# Fitting an antibody to the mixed surface of ThiS

A surface that mixes exposed hydrophobic side chains with amides and charges poses a chemical problem: a binder must cover the greasy parts without stranding polar groups away from water. The target here was such a protein, the sulfur carrier ThiS from Marinomonas, and the binder was an antibody Fv. Nothing was measured experimentally, so all structures and binding effects are computed predictions.

Target sequence: MKIMLNDAPYEFTGKTLEDLVIELDKSQQGIAIALNQQVIPKSLWCSTGLDEQSLVFIFESIAGG

Starting antibody: VH: QVQLQESGPGLVKPSETLSLTCTVSGGSEIDEFWSWIRQPPGKGLEWIGYIFYFGFTMYNPSLKSRVTISVDTAKNQFSLNLNSVTAADTAVYYCARRDQDQYSSGRLYQFIDVWGQGTPVTVSS VL: DIVMTQSPLSLPVTPGEPASMSCRSSQSLLFSEDQDYLDWYLQKPGQSPQLLIYLAGKIFSGVSDRFSGSGSGTNFTLKISRVEAEDVGVYYCMQNLSIPRTFGPGTKVDIK

Backbone model:
Amino acid sequence: MKIMLNDAPYEFTGKTLEDLVIELDKSQQGIAIALNQQVIPKSLWCSTGLDEQSLVFIFESIAGG
Amino acid sequence: QVQLQESGPGLVKPSETLSLTCTVSGGSEIDEFWSWIRQPPGKGLEWIGYIFYFGFTMYNPSLKSRVTISVDTAKNQFSLNLNSVTAADTAVYYCARRDQDQYSSGRLYQFIDVWGQGTPVTVSS
Amino acid sequence: DIVMTQSPLSLPVTPGEPASMSCRSSQSLLFSEDQDYLDWYLQKPGQSPQLLIYLAGKIFSGVSDRFSGSGSGTNFTLKISRVEAEDVGVYYCMQNLSIPRTFGPGTKVDIK
């Protein structure tokens, strides 16, 4: 599926936010994720699915996320 | 309605740092995407970058080694620092809001909808 | 960078008549086989830019329906059905798909 990741097109092959973090080979510590301008808690990443054109921002958490 | 106002020095010497502030008023929360765009004299527009209020930044790759955008939520302000300026950095500098529209079921599009008046900056010795 | 070009660069117009201008991109702006990530701005003399059209064809709130946008992929058109004096200025297209966001050189619309 095609998503917008950090404001650029990205071809995503997984299903969930957790899959995306793994696909990007990122540490899950110290990062935050917003989906469609809503911050999604880490506890929900494995159950939060992405759809075509999902707007995703992955960034370093300021206050521990 | 949201209003944006740029402020800062109009004249900066070569090799110094250009520092501008944008003040947000009119009831808008600082919880949006806030952008800087510039326009050299008699020329077109150049996108500089933006900040999302959580601290996420995105910069034009041609400028990213010299540019920093930051936000001060307590003052409803965001700012631009551009290091090591040259005459090529002479321009009118605009701050702008990036907002969104839900144009289809569950799909979002983001666009620049509100611009400040612009502030002219000249880089000259 | 996606290069944007516009034609014509100067467009003399007669009030009351239609006007048309083009924008081309160096790469397709169609995202996910759905919408084209192209926006149009007007910069009136002495003013900051203002949004007219987003997603190639959606008219921004408060903008006259005399403006319309069309096109897809790499080729886009802005039309004014009946030119008015306040339509004078420079019209910029902008691609909103890739970083950096890039603008065309502008089409300057002036009264004949």

Antibody residues are marked HC (heavy chain) or LC (light chain) and numbered sequentially along each chain. Unmarked residues belong to the target.

## 1. Both CDR-H3 and neighboring loops

The first design combined HC Tyr50→Arg, HC Gly106→Leu, HC Leu108→Phe and LC Tyr37→Asn. HC Tyr50 had hydrogen-bonded to Asp7 and HC Leu108 had packed on Asn36, while HC Gly106 only grazed Asn36, and LC Tyr37 grazed Met4 and Gln53.

Were these adopted, the target was predicted to be held more weakly, so the starting design stayed. No reliable pose emerged, leaving the cause unclear.

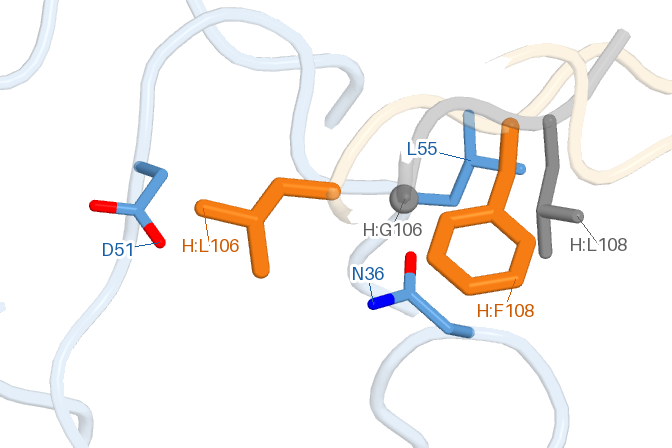
HC Leu108→Phe and HC Gly106→Leu with Asn36, Asp51 and Leu55 (old side chains gray, new ones orange, target residues blue). In every panel, a dashed line is a polar contact in that particular model; the text goes by what most predictions agree on, which may be fewer bonds.

## 2. Three separate loops

Next came HC Asp31→Gly, HC Gly55→Gln and LC Leu97→Tyr. Only the leucine had made a steady contact, with Pro9.

The computed verdict was an improvement, and all three were kept. The HC Gly31 backbone hydrogen-bonded to Gln37, HC Gln55 reached Ile62, and LC Tyr97 still covered Pro9. Hydrophobic contacts also shifted, with HC Phe52 and HC Tyr53 engaging as HC Phe54 let go. Broader coverage may have helped, but no mutation was isolated.

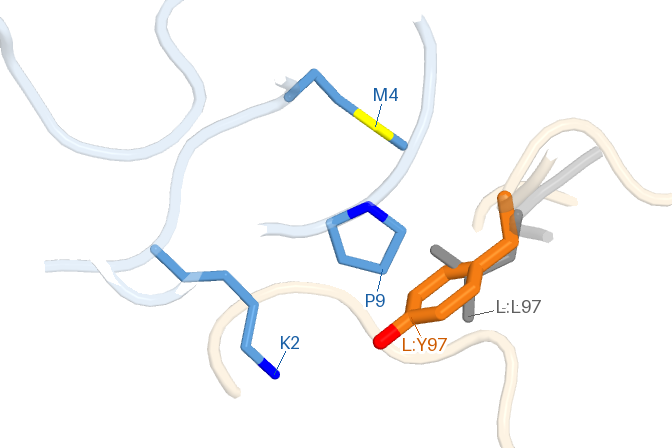
LC Leu97→Tyr with Lys2, Met4 and Pro9.

## 3. CDR-H2 and two light-chain threonines

This design carried HC Tyr53→Leu, HC Phe56→Tyr, LC Ser32→Thr and LC Asn96→Thr. The old residues had, respectively, packed on Val39, packed on Ala32 and Phe59, hydrogen-bonded to Glu52, and brushed Met4.

For this variant, predicted binding improved, making it the best design so far. HC Leu53 moved onto Phe59, HC Tyr56 covered Phe57 and Phe59, and LC Tyr37 gained a hydrogen bond to Gln53. The threonines made little contact, so better burial of the target's phenylalanines was a plausible explanation.

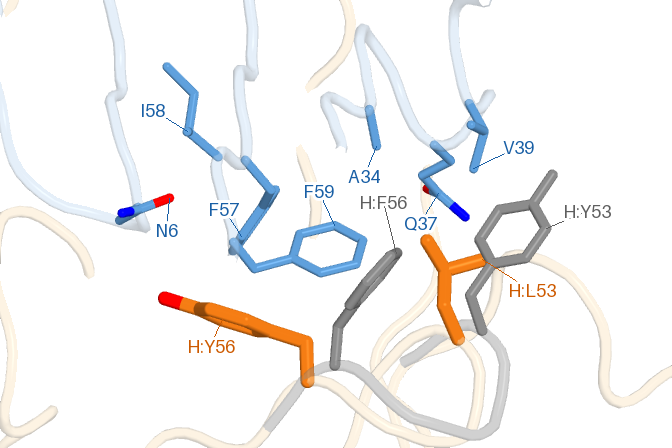
HC Phe56→Tyr and HC Tyr53→Leu with target residues including Val39, Phe57 and Phe59.

## 4. Two phenylalanines and an arginine

The mutations were HC Phe52→Leu, HC Arg98→Asn and LC Phe31→Tyr. HC Phe52 had packed on Ala34, Gln37 and Phe57, and HC Arg98 had formed a salt bridge with Asp7. LC Phe31 had nestled among Lys2, Ile3, Met4, Pro9 and Gln53.

With these installed, the antibody was modelled as a far inferior binder, with no dependable pose, and they were dropped. Losing the charge pair or crowding a hydroxyl into a snug site could each have hurt.

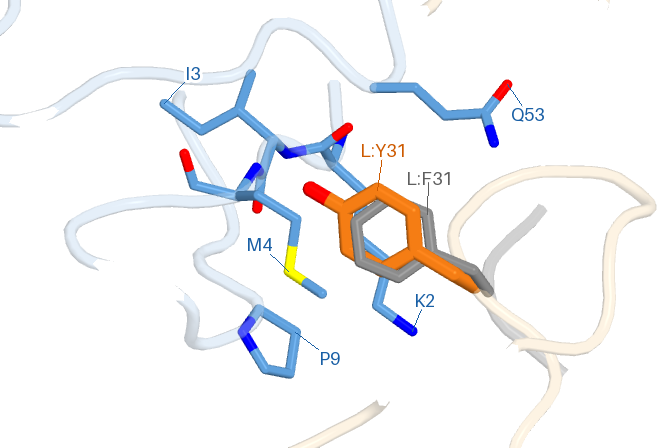
LC Phe31→Tyr, overlaid on the earlier design's pose, with Lys2, Ile3, Met4, Pro9 and Gln53.

## 5. Two tyrosines and an arginine

HC Tyr56→Leu, LC Tyr97→His and LC Arg101→Ser came together. HC Tyr56 had covered Phe57 and Phe59, LC Tyr97 had hydrogen-bonded to Lys2 and packed on Pro9, and LC Arg101 had paired with Asp7.

The complex was predicted to be far looser than with the best design so far, which stayed. No trustworthy pose was found, though shrinking two aromatic contacts while removing a charge offered several possible causes.

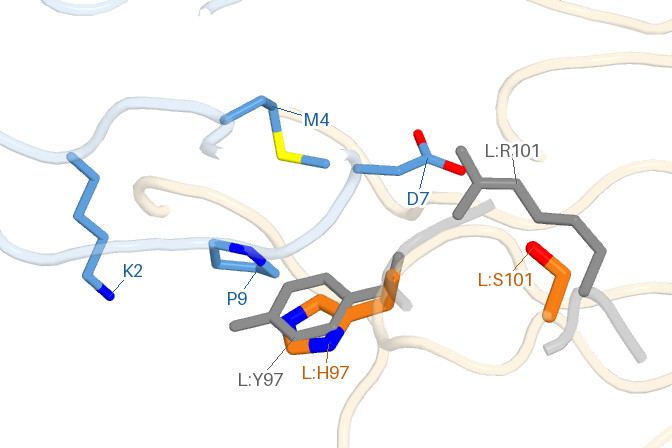
LC Tyr97→His and LC Arg101→Ser with Lys2, Met4, Asp7 and Pro9.

## 6. The third loop of each chain

Here the mutations were HC Gln100→Leu, HC Arg107→Pro and LC Ile99→Ala, replacing residues that had packed on Gln37, Gln53 and Asp7, respectively.

Once these were adopted, the target was expected to be held more tightly, so they carried forward. Gln37 hydrogen-bonded to the HC Leu100 backbone and to HC Asp99, and LC Ala99 formed a backbone-to-backbone hydrogen bond with Asp7. HC Pro107 only skimmed Gln53. A closer main-chain fit may have outweighed the loss of the LC Arg101 salt bridge.

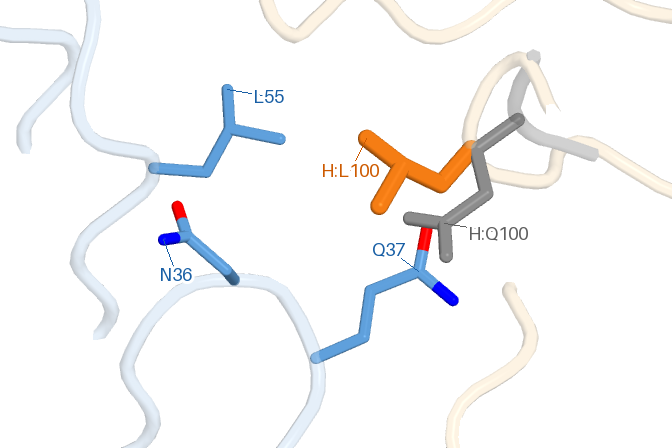
HC Gln100→Leu with Asn36, Gln37 and Leu55.

## 7. An acid in CDR-H3

HC Leu108→Asp alone replaced a side chain that had packed on Asn36.

In summary, the predicted change was neutral, and leucine stayed. The aspartate kept the packing and added a hydrogen bond to Asn36, perhaps just repaying the cost of taking a carboxylate partly out of water.

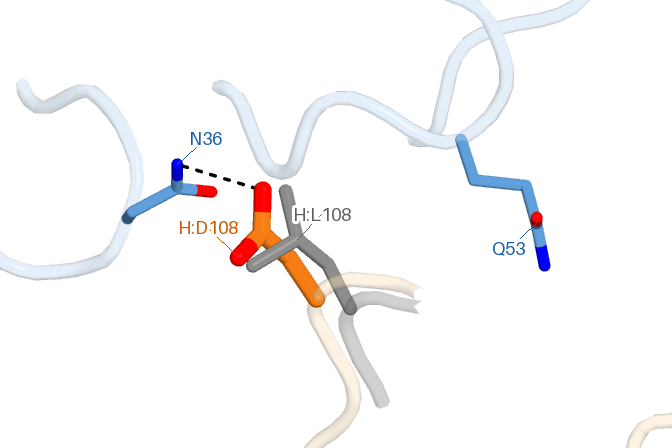
HC Leu108→Asp with Asn36 and Gln53.

## 8. Three polar replacements

This design combined HC Met58→Asn, LC Phe31→Asp and LC Ala99→Asn. The methionine and alanine had both contacted Asp7, while the phenylalanine had filled its site beside Met4 and Pro9.

For this variant, computed binding deteriorated sharply, and it was discarded without a credible pose. A small, charged aspartate seemed a poor substitute for the well-packed ring, although the asparagines could have contributed.

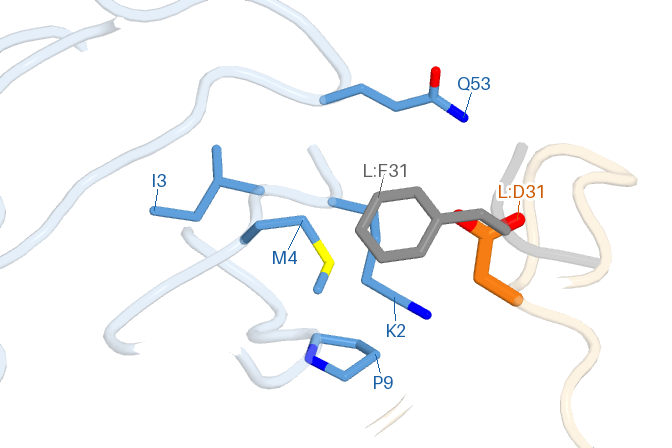
LC Phe31→Asp with Lys2, Ile3, Met4, Pro9 and Gln53.

## 9. A lysine in CDR-L3

LC Ala99→Lys changed the residue that had packed on Asp7 and hydrogen-bonded to its backbone.

With lysine installed, the antibody was predicted to be an equivalent binder, so alanine stayed. Both contacts survived and no salt bridge appeared, suggesting that this position worked mainly through its backbone.

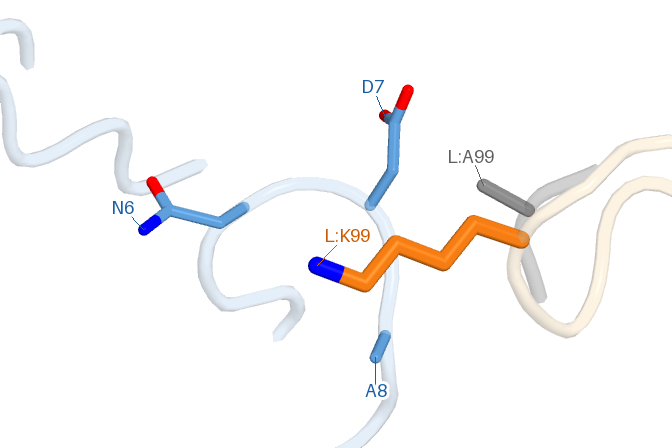
LC Ala99→Lys with Asn6, Asp7 and Ala8.

## 10. Four positions across three loops

The mutations were HC Phe52→Leu, HC Gln110→Leu, LC Ser98→Ala and LC Arg101→Lys. HC Phe52 had touched Ala34, Gln37 and Phe57, and HC Gln110 had hydrogen-bonded to Gln37 and packed on Leu55. Both LC residues had only brushed the Asp7 region.

This complex was modelled as much looser than with the best design so far and was set aside. LC Lys101 formed a salt bridge with Asp7, but both new leucines lost Gln37, and neighboring CDR-H2 residues lost packing on Phe57 and Phe59. Those losses probably outweighed the charge pair.

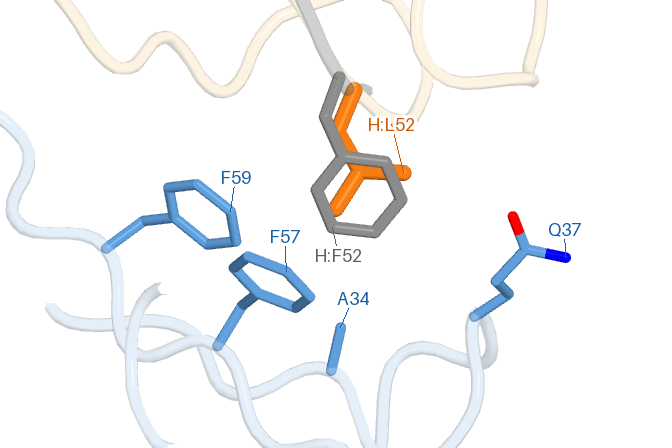
HC Phe52→Leu with Ala34, Gln37, Phe57 and Phe59.

## 11. CDR-H2 and CDR-L1

HC Leu53→Phe, HC Gln55→Asp and LC Thr32→Val followed. Both HC residues had packed on Phe59, the leucine also on Val39, and the threonine had touched Gln53.

Were these adopted, the target was predicted to be held about equally tightly, so they were not kept. HC Phe53 added Gln37 and LC Val32 added Glu52, but HC Asp55 left Phe59 and only grazed Glu60, Ser61 and Ile62. Gains and losses may have cancelled.

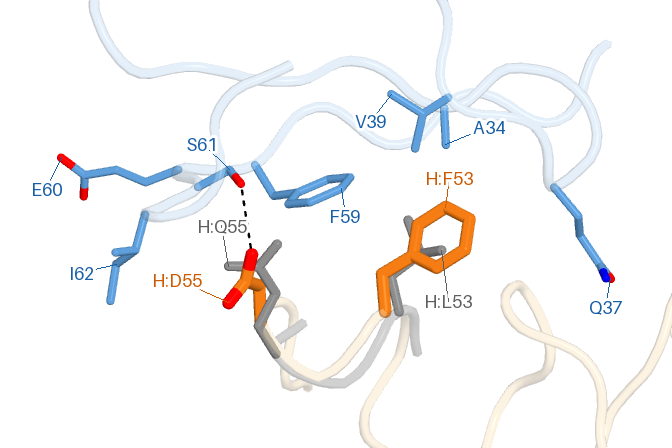
HC Leu53→Phe and HC Gln55→Asp with target residues including Gln37, Val39, Phe59 and Ile62.

## 12. A proline in CDR-H3

HC Leu108→Pro alone revisited the residue packing on Asn36.

The predicted result was an improvement, and this became the best design so far. Proline touched both Asn36 and Gln53, and HC Leu100 gained packing on Gln37 as HC Phe52 lost it. Since aspartate here had been neutral, the benefit may have come from shape, with consecutive prolines steadying the loop.

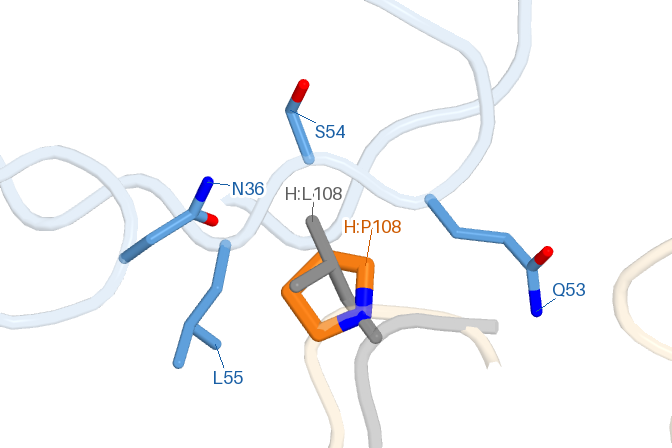
HC Leu108→Pro with Asn36, Gln53, Ser54 and Leu55.

## 13. A CDR-H3 tyrosine and a CDR-L3 pair

HC Tyr109→Ala joined LC Ser98→Ala and LC Arg101→Lys. The tyrosine had made no steady target contact, and the LC pair had only skimmed the Asp7 region.

For this variant, predicted binding fell steeply, and it was rejected. LC Lys101 paired with Asp7 and LC Ala98 packed on Ala8, but HC Phe33 lost Gln37, HC Phe52 lost Ala34 and HC Met58 lost Asp7. The tyrosine may have supported the loops internally, though it was never tested alone.

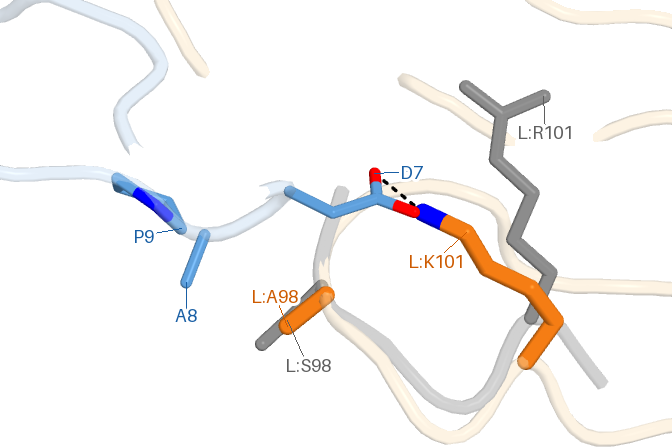
LC Ser98→Ala and LC Arg101→Lys with Asp7, Ala8 and Pro9.

## 14. A CDR-H3 glutamine and the same pair

HC Gln110→Leu accompanied LC Ser98→Ala and LC Arg101→Lys. The glutamine had hydrogen-bonded to Gln37 and packed on Leu55, while the LC pair had lain loosely near Asp7.

With these installed, the antibody was computed to be an inferior binder, so none was kept. HC Leu110 packed on Gln37 and Leu55 but could not replace the hydrogen bond. LC Lys101 again paired with Asp7, while LC Ala99 lost its backbone bond there. Apparently the salt bridge did not compensate.

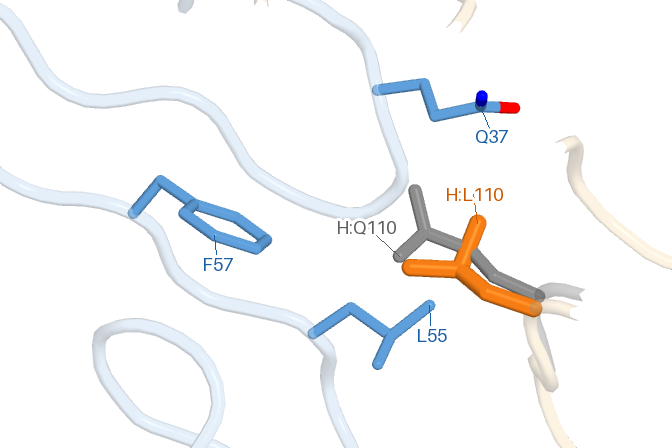
HC Gln110→Leu with Gln37, Leu55 and Phe57.

## 15. A valine in CDR-H2

HC Met58→Val shortened a side chain that had packed on Asp7.

The complex was predicted to be about as tight as with the best design so far, and methionine stayed. Valine made no steady contact, and HC Tyr50 and HC Tyr56 lost some packing. The contacts did not explain why this cost so little.

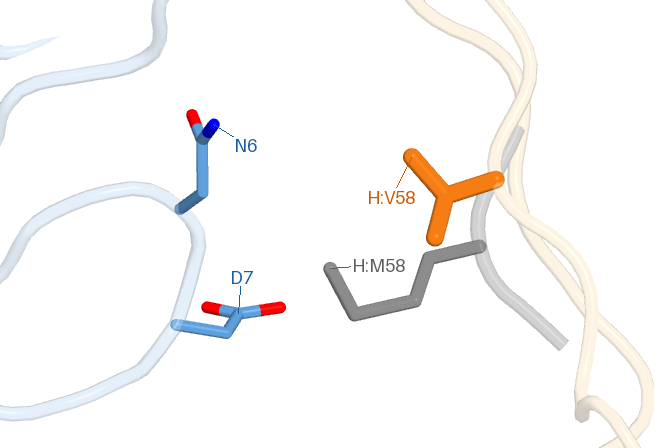
HC Met58→Val with Asn6 and Asp7.

## What this target wants

The overall best was design 12, which also carried the mutations of designs 2, 3 and 6. It had a confidently modelled interface and was predicted to bind far better than the start.

Final antibody: VH: QVQLQESGPGLVKPSETLSLTCTVSGGSEIGEFWSWIRQPPGKGLEWIGYIFLFQYTMYNPSLKSRVTISVDTAKNQFSLNLNSVTAADTAVYYCARRDLDQYSSGPPYQFIDVWGQGTPVTVSS VL: DIVMTQSPLSLPVTPGEPASMSCRSSQSLLFTEDQDYLDWYLQKPGQSPQLLIYLAGKIFSGVSDRFSGSGSGTNFTLKISRVEAEDVGVYYCMQTYSAPRTFGPGTKVDIK

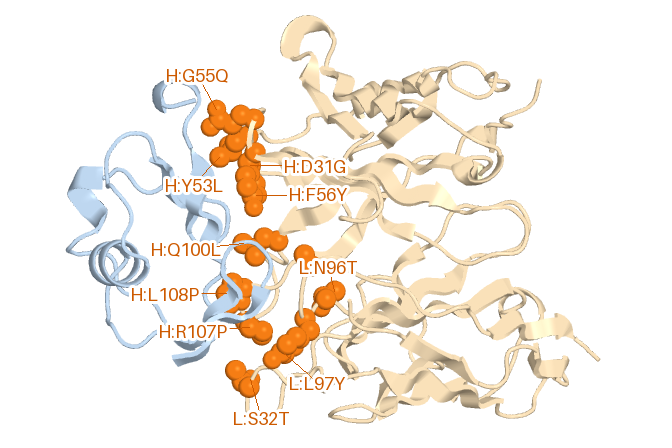
The final complex, with the target pale blue, the antibody pale orange and side chains changed from the start as orange spheres.

The predictions favored covering Phe57 and Phe59 with aromatic and hydrophobic side chains (HC Phe33, HC Leu53, HC Tyr56), with HC Phe52 on Ala34. They also favored LC Phe31 and LC Tyr97 around Lys2, Met4 and Pro9. Asp7 was met by positive HC Arg98, the HC Tyr50 hydroxyl and the LC Ala99 backbone. Gln37 took hydrogen bonds from HC Asp99, HC Gln110 and the HC Leu100 backbone, while proline at HC 108 suited Asn36 and Gln53.

They disfavored combinations that shrank the contacting aromatics, altered LC Phe31, or removed HC Arg98, HC Tyr109 or HC Gln110, though none of these effects was isolated. Added charge near Asp7 brought no predicted gain in any design tried, so the advice from these models is to preserve packing and backbone fit before seeking another salt bridge.